The starting design is an 81-residue helical minibinder set against a nuclear transport factor 2 family protein from Flavobacteriaceae. All structures and binding effects described here are computed rather than measured.

Target: MKKVIFMLAAIVLVASCQEKATPPMEEEMVNPAMEKFQMNVETTKAFLAAFSTNDSTNMESFVTDDFIWSPPSVGQDSLSKEEWMTAMKGFMKAYSDKELTDAQFYAGLGEDQQPNGDVRVYGLWKSKFASSGKDSRLKYYAVYFFNDEGKIVHQADWYDTADLTKEF

Starting design: MTEEQKELAAEFLYDLLGDKMSKEEIQELLDKGATAKEFVAYFRKNHPVSNWSILMVAVILYAVAVGDANKEFTRAARRPR

The two are predicted to dock like this:
């Protein structure tokens, strides 16, 4: 029994030694999850820029056919791509000079503590009511969910609606 | 508002509100020349509403030139004819 335990310990140590093979020294590992996140940030920036410039066709090109939108209101959690595009065109008409300022982009993390492809956005929308030229400000938080092809499958938004409706 | 603008507005509003308002009801308000404020007031009076629903109605109506917009629309738009 003592020798069997010793042999098992030796086997474990040998296996540990074999597993001690360090990674190749000069292998510059690109983190695929981080690289995907960074690519998805660039897509999110282009998507938001398309909204700012009223380019609804280009904005739509970034999302999937089965895209859903979760606006900030309780009870309307999953709007269709058609409902979303109608609303975006409405925002483009009702508000001018749209600019997301102070934008910060963060990864969502999976259970493995690696970027999961999600893009979380903080910023301040500055805009004007097209009707009056009065300023509108919106503290913005959103999560953009991506598929493996780098398309947006879901946009979820958190913001207060009071300032956006103050001229109605 | 032109007939083309009314048709566009009715389409957007029905896509948004079809479970709450009929297309005929929407069209009647547009035909009467309801402003965004008047449409919102009618909607609040006759249907359950959320601030989100108010935002969407206002935004769509404003975008298609039914809002308080005859004076403001001309000024704000400064668009090619």
């Amino acid at each position: 029994m003592k020798k069997v335990i010793f042999m098992l310990a030796a086997i474990v140590l040998v296996a540990s030694c074999q597993e001690k093979a360090t990674p190749p020294m000069e292998e510059e590992m690109v983190n695929p999850a981080m690289e995907k996140f960074q690519m998805n940030v660039e897509t999110t920036k282009a998507f938001l820029a398309a909204f700012s410039t009223n380019d609804s066709t280009n904005m739509e090109s970034f999302v999937t056919d089965d895209f859903i939108w979760s606006p900030p209101s309780v009870g309307q959690d999953s709007l269709s791509k058609e409902e979303w595009m109608t609303a975006m065109k409405g925002f483009m008409k009702a508000y001018s000079d749209k600019e997301l300022t102070d934008a910060q982009f963060y990864a969502g993390l999976g259970e493995d503590q690696q970027p999961n492809g999600d893009v979380r956005v903080y910023g301040l929308w500055k805009s004007k009511f097209a009707s009056s030229g009065k300023d509108s400000r919106l503290k913005y938080y959103a999560v953009y969910f991506f598929n493996d092809e780098g398309k947006i499958v879901h946009q979820a938004d958190w913001y207060d609606t009071a300032d956006l409706t103050k001229e109605f | 508002m032109t007939e083309e603008q009314k048709e566009l507005a009715a389409e957007f509003l029905y896509d948004l509100l079809g479970d709450k308002m009929s297309k005929e009801e929407i069209q009647e308000l547009l035909d009467k020349g309801a402003t965004a404020k008047e449409f919102v007031a009618y909607f609040r009076k006759n249907h359950p509403v959320s601030n989100w629903s108010i935002l969407m109605v206002a935004v769509i109506l404003y975008a298609v030139a039914v809002g308080d917009a005859n004076k403001e629309f001309t000024r704000a738009a400064r668009r090619p004819r």

The binder meets the target mainly through helix 4. Binder W52 lies against a target strand and loop, while binder L55, M56 and V59 gather around target F91. Binder A58 and Y62, with K37 from helix 3, reach target F168. This design is the first reference, and each candidate is built on and compared with the reference of the moment.

The first candidate carries A63I, at a helix 4 alanine that touches target K93. If we introduce this swap, we expect looser binding. No reliable pose emerges, but a branched side chain may be too bulky here.

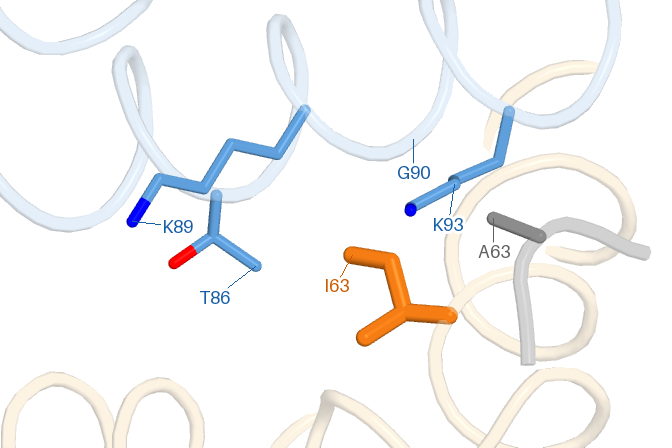
A63I near target T86, G90 and K93, with the old side chain gray, the new one orange and target residues blue. Each close-up shows one of several predicted models, with close polar atoms joined by dashes; the description keeps to bonds found in a majority of the models.

M56W replaces a helix 4 methionine resting on target F91. The predicted outcome, against the reference, is a large loss. The complex cannot be modelled with confidence; a rigid indole probably fits poorly where a flexible chain sits.

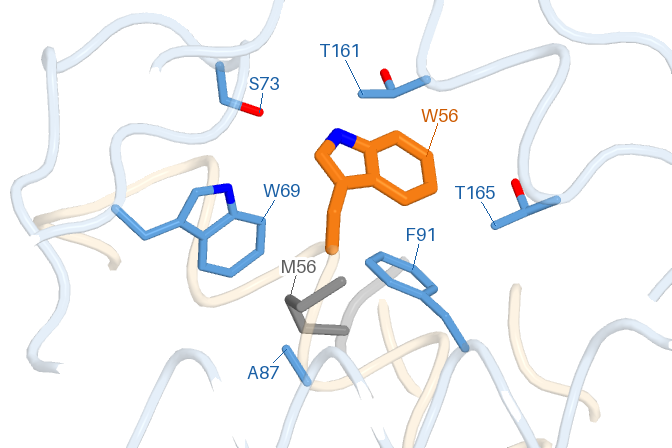
M56W with target W69, A87 and F91.

W52R changes the tryptophan that covers target W69, P71, P72, S73 and Q76. Predicted binding heads sharply downward. The new contacts are uncertain, but a charged arginine is likely a poor substitute for a ring lying against tryptophan and prolines.

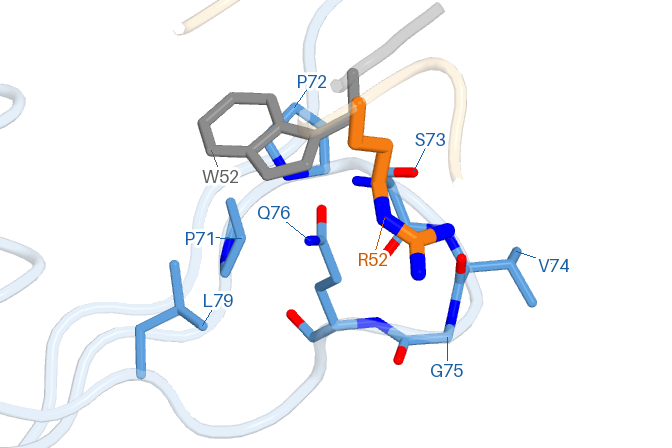
W52R laid onto the earlier pose, beside target P71, P72, S73 and Q76.

W52L offers the same target patch a leucine. With this swap, the expectation is looser binding. No dependable pose results, though the loss is smaller than with arginine, which suggests that hydrophobicity helps without making up for a broad, flat face.

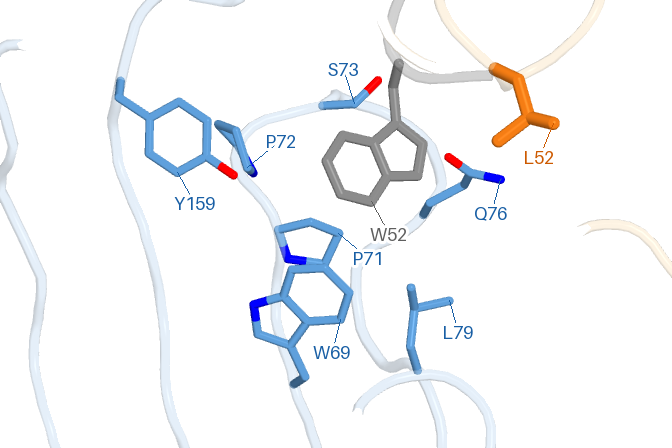
W52L laid onto the earlier pose, beside target W69, P71, P72 and S73.

A58I enlarges a helix 4 alanine that touches only target F168. Relative to the reference, the computed result is a large gain, and the swap is carried forward. Isoleucine reaches target T165 as well as F168. The pose shifts, bringing binder A36 onto target F168 and letting binder N51 hydrogen-bond to target T161. The added hydrocarbon plausibly fills a gap and reseats the helix.

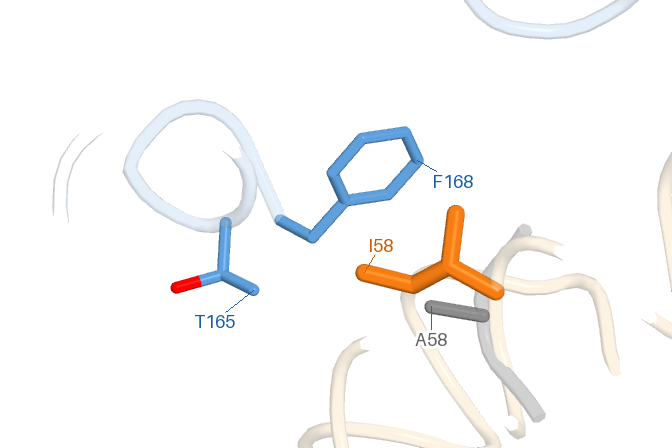
A58I with target T165 and F168.

N51Q lengthens that helix 4 asparagine, which hydrogen-bonds to target T161 and T165, including the backbone of the former. The predicted direction for binding is steeply downward. The pose is unresolved, but an extra methylene could carry the amide past its partners.

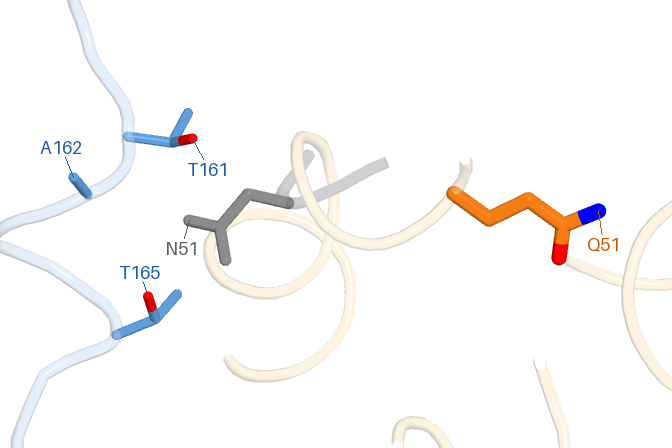
N51Q laid onto the earlier pose, near target T161, A162 and T165.

V66D alters a valine in the loop after helix 4 that has no lasting target contact. If we make this swap, modelled binding loosens. The aspartate finds no partner either. Binder N51 loses its hydrogen bonds to target T161 and its packing on T165, which may outweigh new contacts with target A162 and Q76.

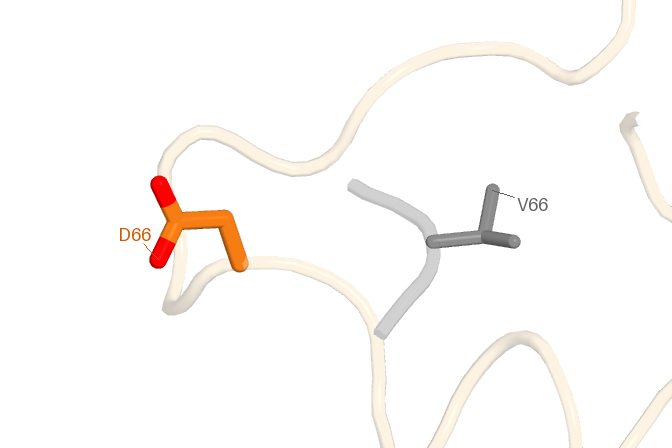
V66D with the old binder laid onto the new pose and no target residue close enough to draw.

A63E puts an acid in place of the alanine, which now lies against target T86. The predicted outcome is a large loss from the reference. There is no trustworthy pose to inspect, but together with A63I this points to a cramped site, where burying a charge would add a further cost.

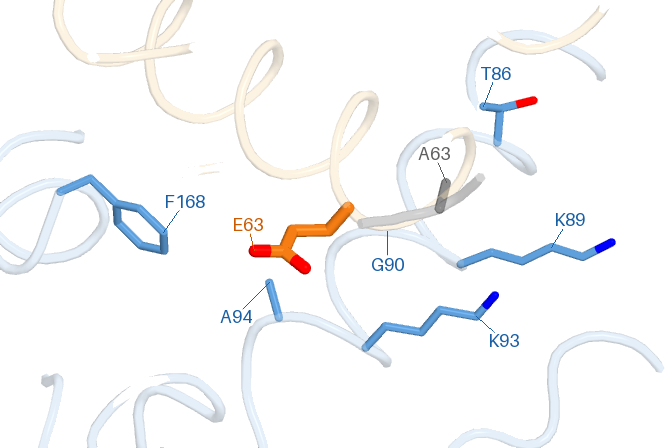
A63E laid onto the earlier pose, near target T86, G90 and K93.

The next candidate combines F12Y, V66D and F73A. Binder F12, in helix 1, touches target T86, while V66 and helix 5's F73 make no consistent contact. Predicted binding stays about level, and the reference stands. Binder D66 now forms a salt bridge with target K93, but Y12 leaves the interface and A73 only grazes target E82. Binder N51 also loses its bonds to target T161, so gains and losses may cancel.

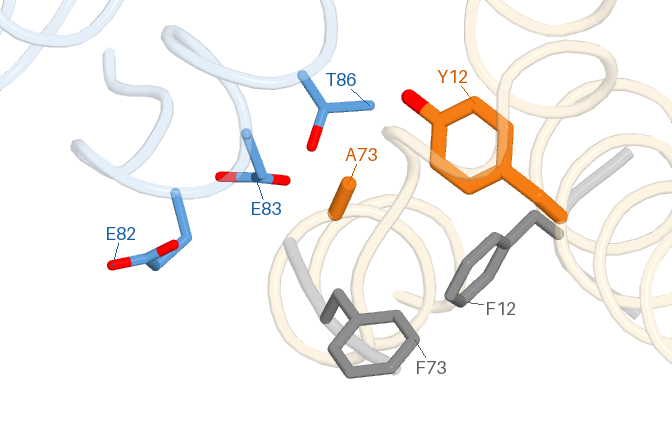
F73A and F12Y near target E82, E83 and T86, with the old binder laid onto the new pose.

Another candidate joins F12Y and V66D with F43I, in helix 3. Of the old residues, only F12 holds a target contact, at T86. If we introduce all three, we expect tighter binding, and this becomes the reference. Binder D66 again pairs with target K93, Y12 brushes target T86, and I43 stays off the interface. Binder R44 gains a hydrogen bond to the backbone of target T165 and binder W52 reaches target Q76, although N51 lets go of target T161. The new polar links may explain the gain, but no single swap can take the credit.

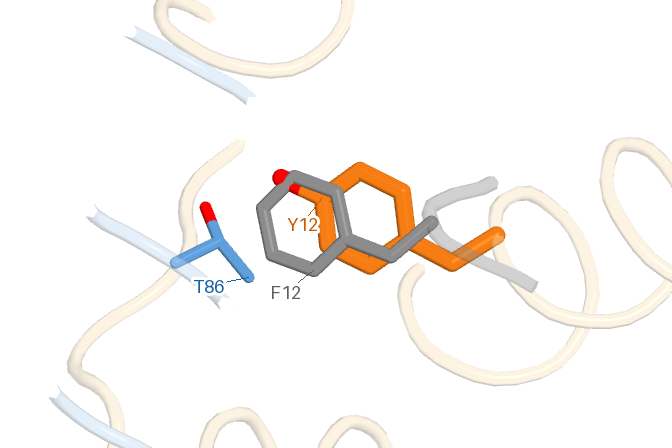
F12Y with target T86.

N51S, I58K and Y62W all fall on helix 4. In the reference, N51 touches target T161 and A162, I58 target T165 and F168, and Y62 target K93, A94 and F168. The computed outcome for the set is a large loss. No pose is convincing. A lysine in a hydrophobic contact is a plausible cause, though its effect cannot be separated from the others.

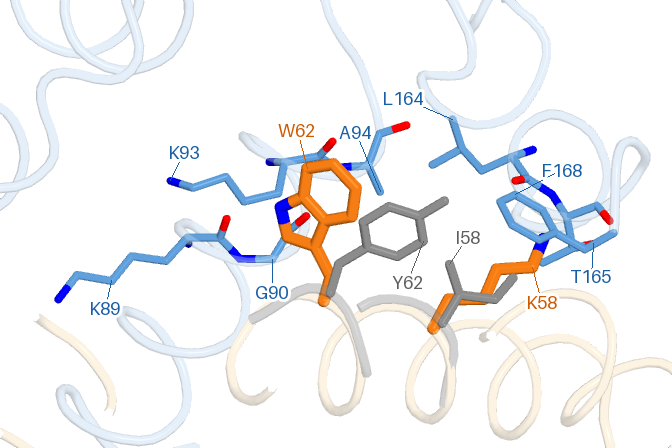
Y62W and I58K laid onto the earlier pose, near target K93, A94, T165 and F168.

V40E, I54Y and A77R span helices 3, 4 and 5. Binder V40 rests on target F168, I54 rests on target T165, and A77 skims target E83. Predicted binding falls steeply. The binder adopts a different pose in which none of the new residues holds a contact. Charge at 40 or bulk at 54 may disrupt the original packing, but neither is tested alone.

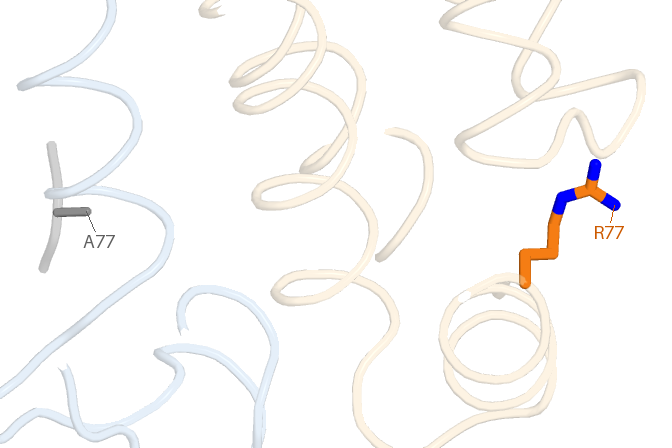
A77R with the old binder laid onto the new pose and no target residue within drawing range.

N51I, Y62F and A63S come as one candidate. Binder N51 sits by target T161 and A162, Y62 spans target K93, A94 and F168, and A63 lightly meets target T86 and G90. With these swaps, we expect much looser binding. I51 and F62 keep the old partners, F62 adds target G90, and S63 hydrogen-bonds to the backbone of target T86, so the contacts do not explain the loss.

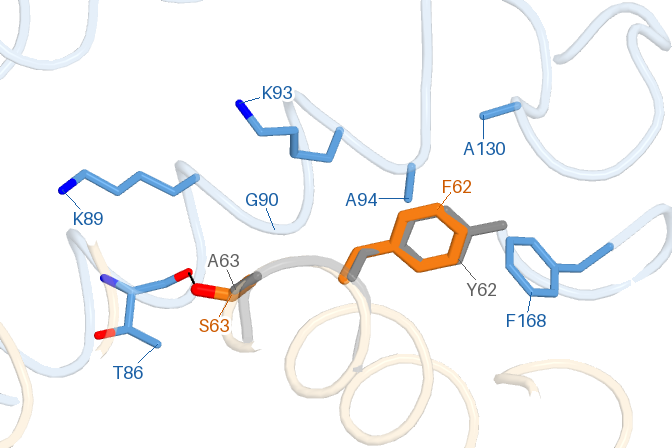
Y62F and A63S with target T86, G90, K93, A94 and F168.

R44T shortens the helix 3 arginine that hydrogen-bonds to the target backbone at T165 and F168. Set against the reference, the predicted result is a loss. Threonine makes no stable contact, binder K37 and V40 come off target F168, and I58 comes off target T165, although L55 picks up target Y95. The long arginine seems to hold this end of the target against the binder.

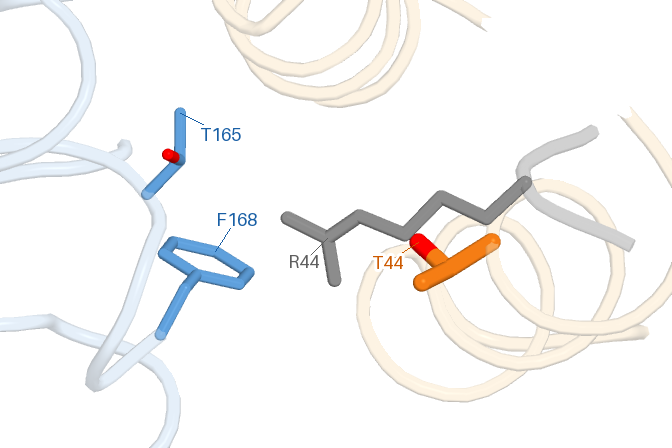
R44T with target T165 and F168.

W52F puts a smaller ring where tryptophan meets target W69, P71, P72, S73 and Q76. Computed binding shows no clear movement, so tryptophan stays. Phenylalanine keeps those partners and adds target T161, while binder M56 gains target W69 and A87. Given the losses with leucine and arginine, an aromatic face appears to be what matters.

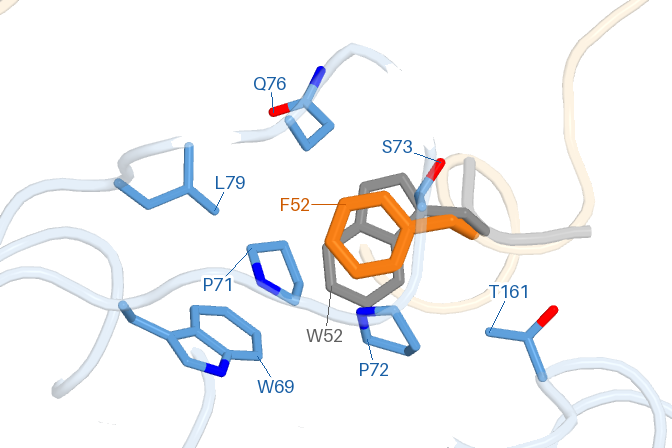
W52F with target W69, P71, P72, S73, Q76 and T161.

F73T replaces a helix 5 phenylalanine that, in the current pose, lies on target E82 and T86. If we introduce it, predicted binding tightens, and the swap joins the reference. Threonine has no persistent contact, but binder N51 recovers its bonds to target T161 and its packing on T165. Binder R44 gives up its bond to target T165, and W52 leaves target Q76. Removing the ring may let helix 4 settle better, although the earlier combination containing F73A shows no such recovery.

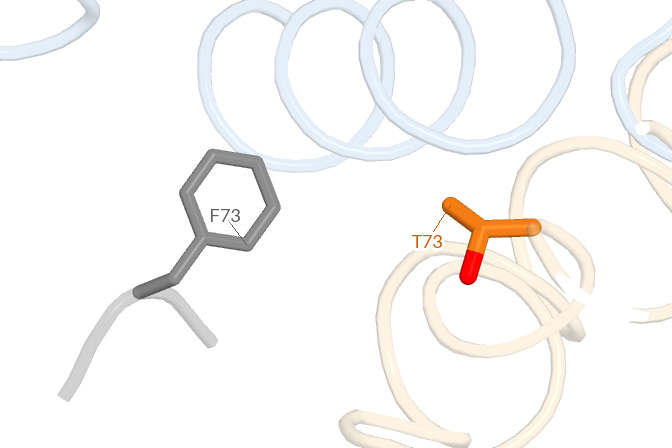
F73T with the old binder laid onto the new pose and no target residue near enough to show.

E72N removes a charge from a helix 5 position that does not engage the target. The modelled outcome is a wash, and the reference is kept. Asparagine makes no lasting contact either, which probably explains the indifference.

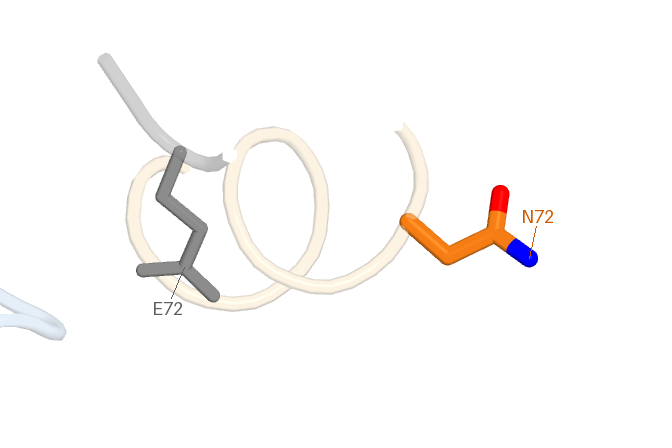
E72N with the old binder laid onto the new pose and no target residue close enough to appear.

I58H and V59A, on helix 4, come with N70F on helix 5. Binder I58 touches target T165 and F168, V59 touches target A87, G90 and F91, and N70 has no regular partner. The predicted direction is sharply downward. H58 loses target T165 and A59 loses target A87, while F70 meets target E82. Among other shifts, binder A36 and K37 leave target F168, and binder D15 approaches the like-charged target E83. Thinner packing and repulsion may both contribute.

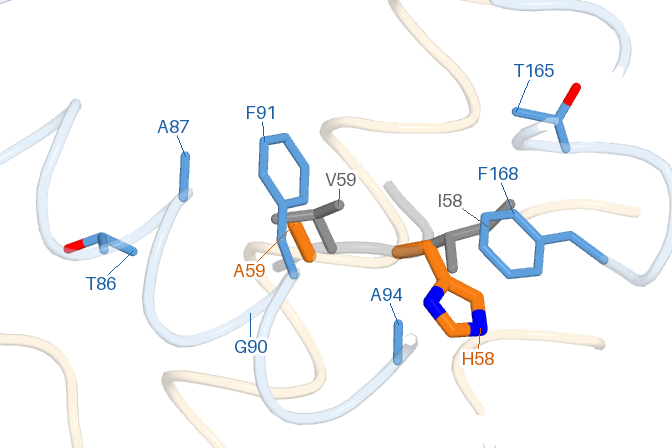
V59A and I58H with target A87, G90, F91, T165 and F168.

The best design overall is the F73T candidate, which also carries F12Y, F43I, A58I and V66D. It is predicted to bind far better than the start, with a confidently modelled interface.

Final design: MTEEQKELAAEYLYDLLGDKMSKEEIQELLDKGATAKEFVAYIRKNHPVSNWSILMVIVILYAVADGDANKETTRAARRPR

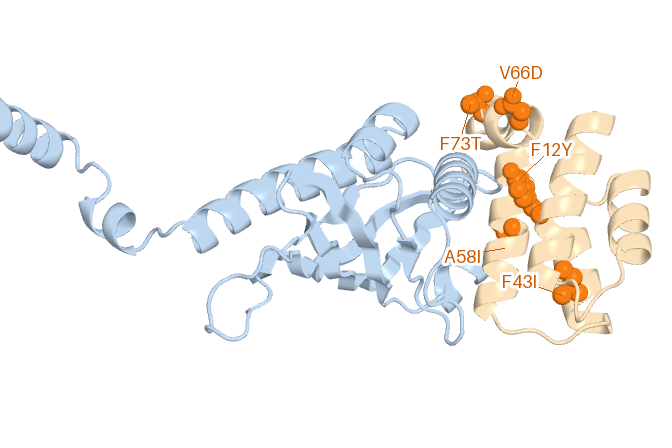
The final complex, with the target pale blue, the binder pale orange and side chains that differ from the start as orange spheres.

The predictions favor a binder whose helix 4 carries the interface, with an aromatic ring at 52 for target W69, P71 and P72, and isoleucine at 58 for target T165 and F168. The favored design also keeps binder L55 and V59 on target F91, and V40, I54 and Y62 around target T165 and F168, though none of these is tested alone.

Around that core, the predictions favor asparagine at binder position 51 for the target's threonines, a long arginine at 44 for its backbone, and threonine over phenylalanine at 73. Aspartate at 66 can pair with target K93, but alone it is a predicted loss. The swaps to avoid are arginine or leucine at 52, tryptophan at 56, glutamine at 51, and bulk or negative charge at 63. Polar residues at 58 also look unfavorable, although that evidence comes only from combined swaps.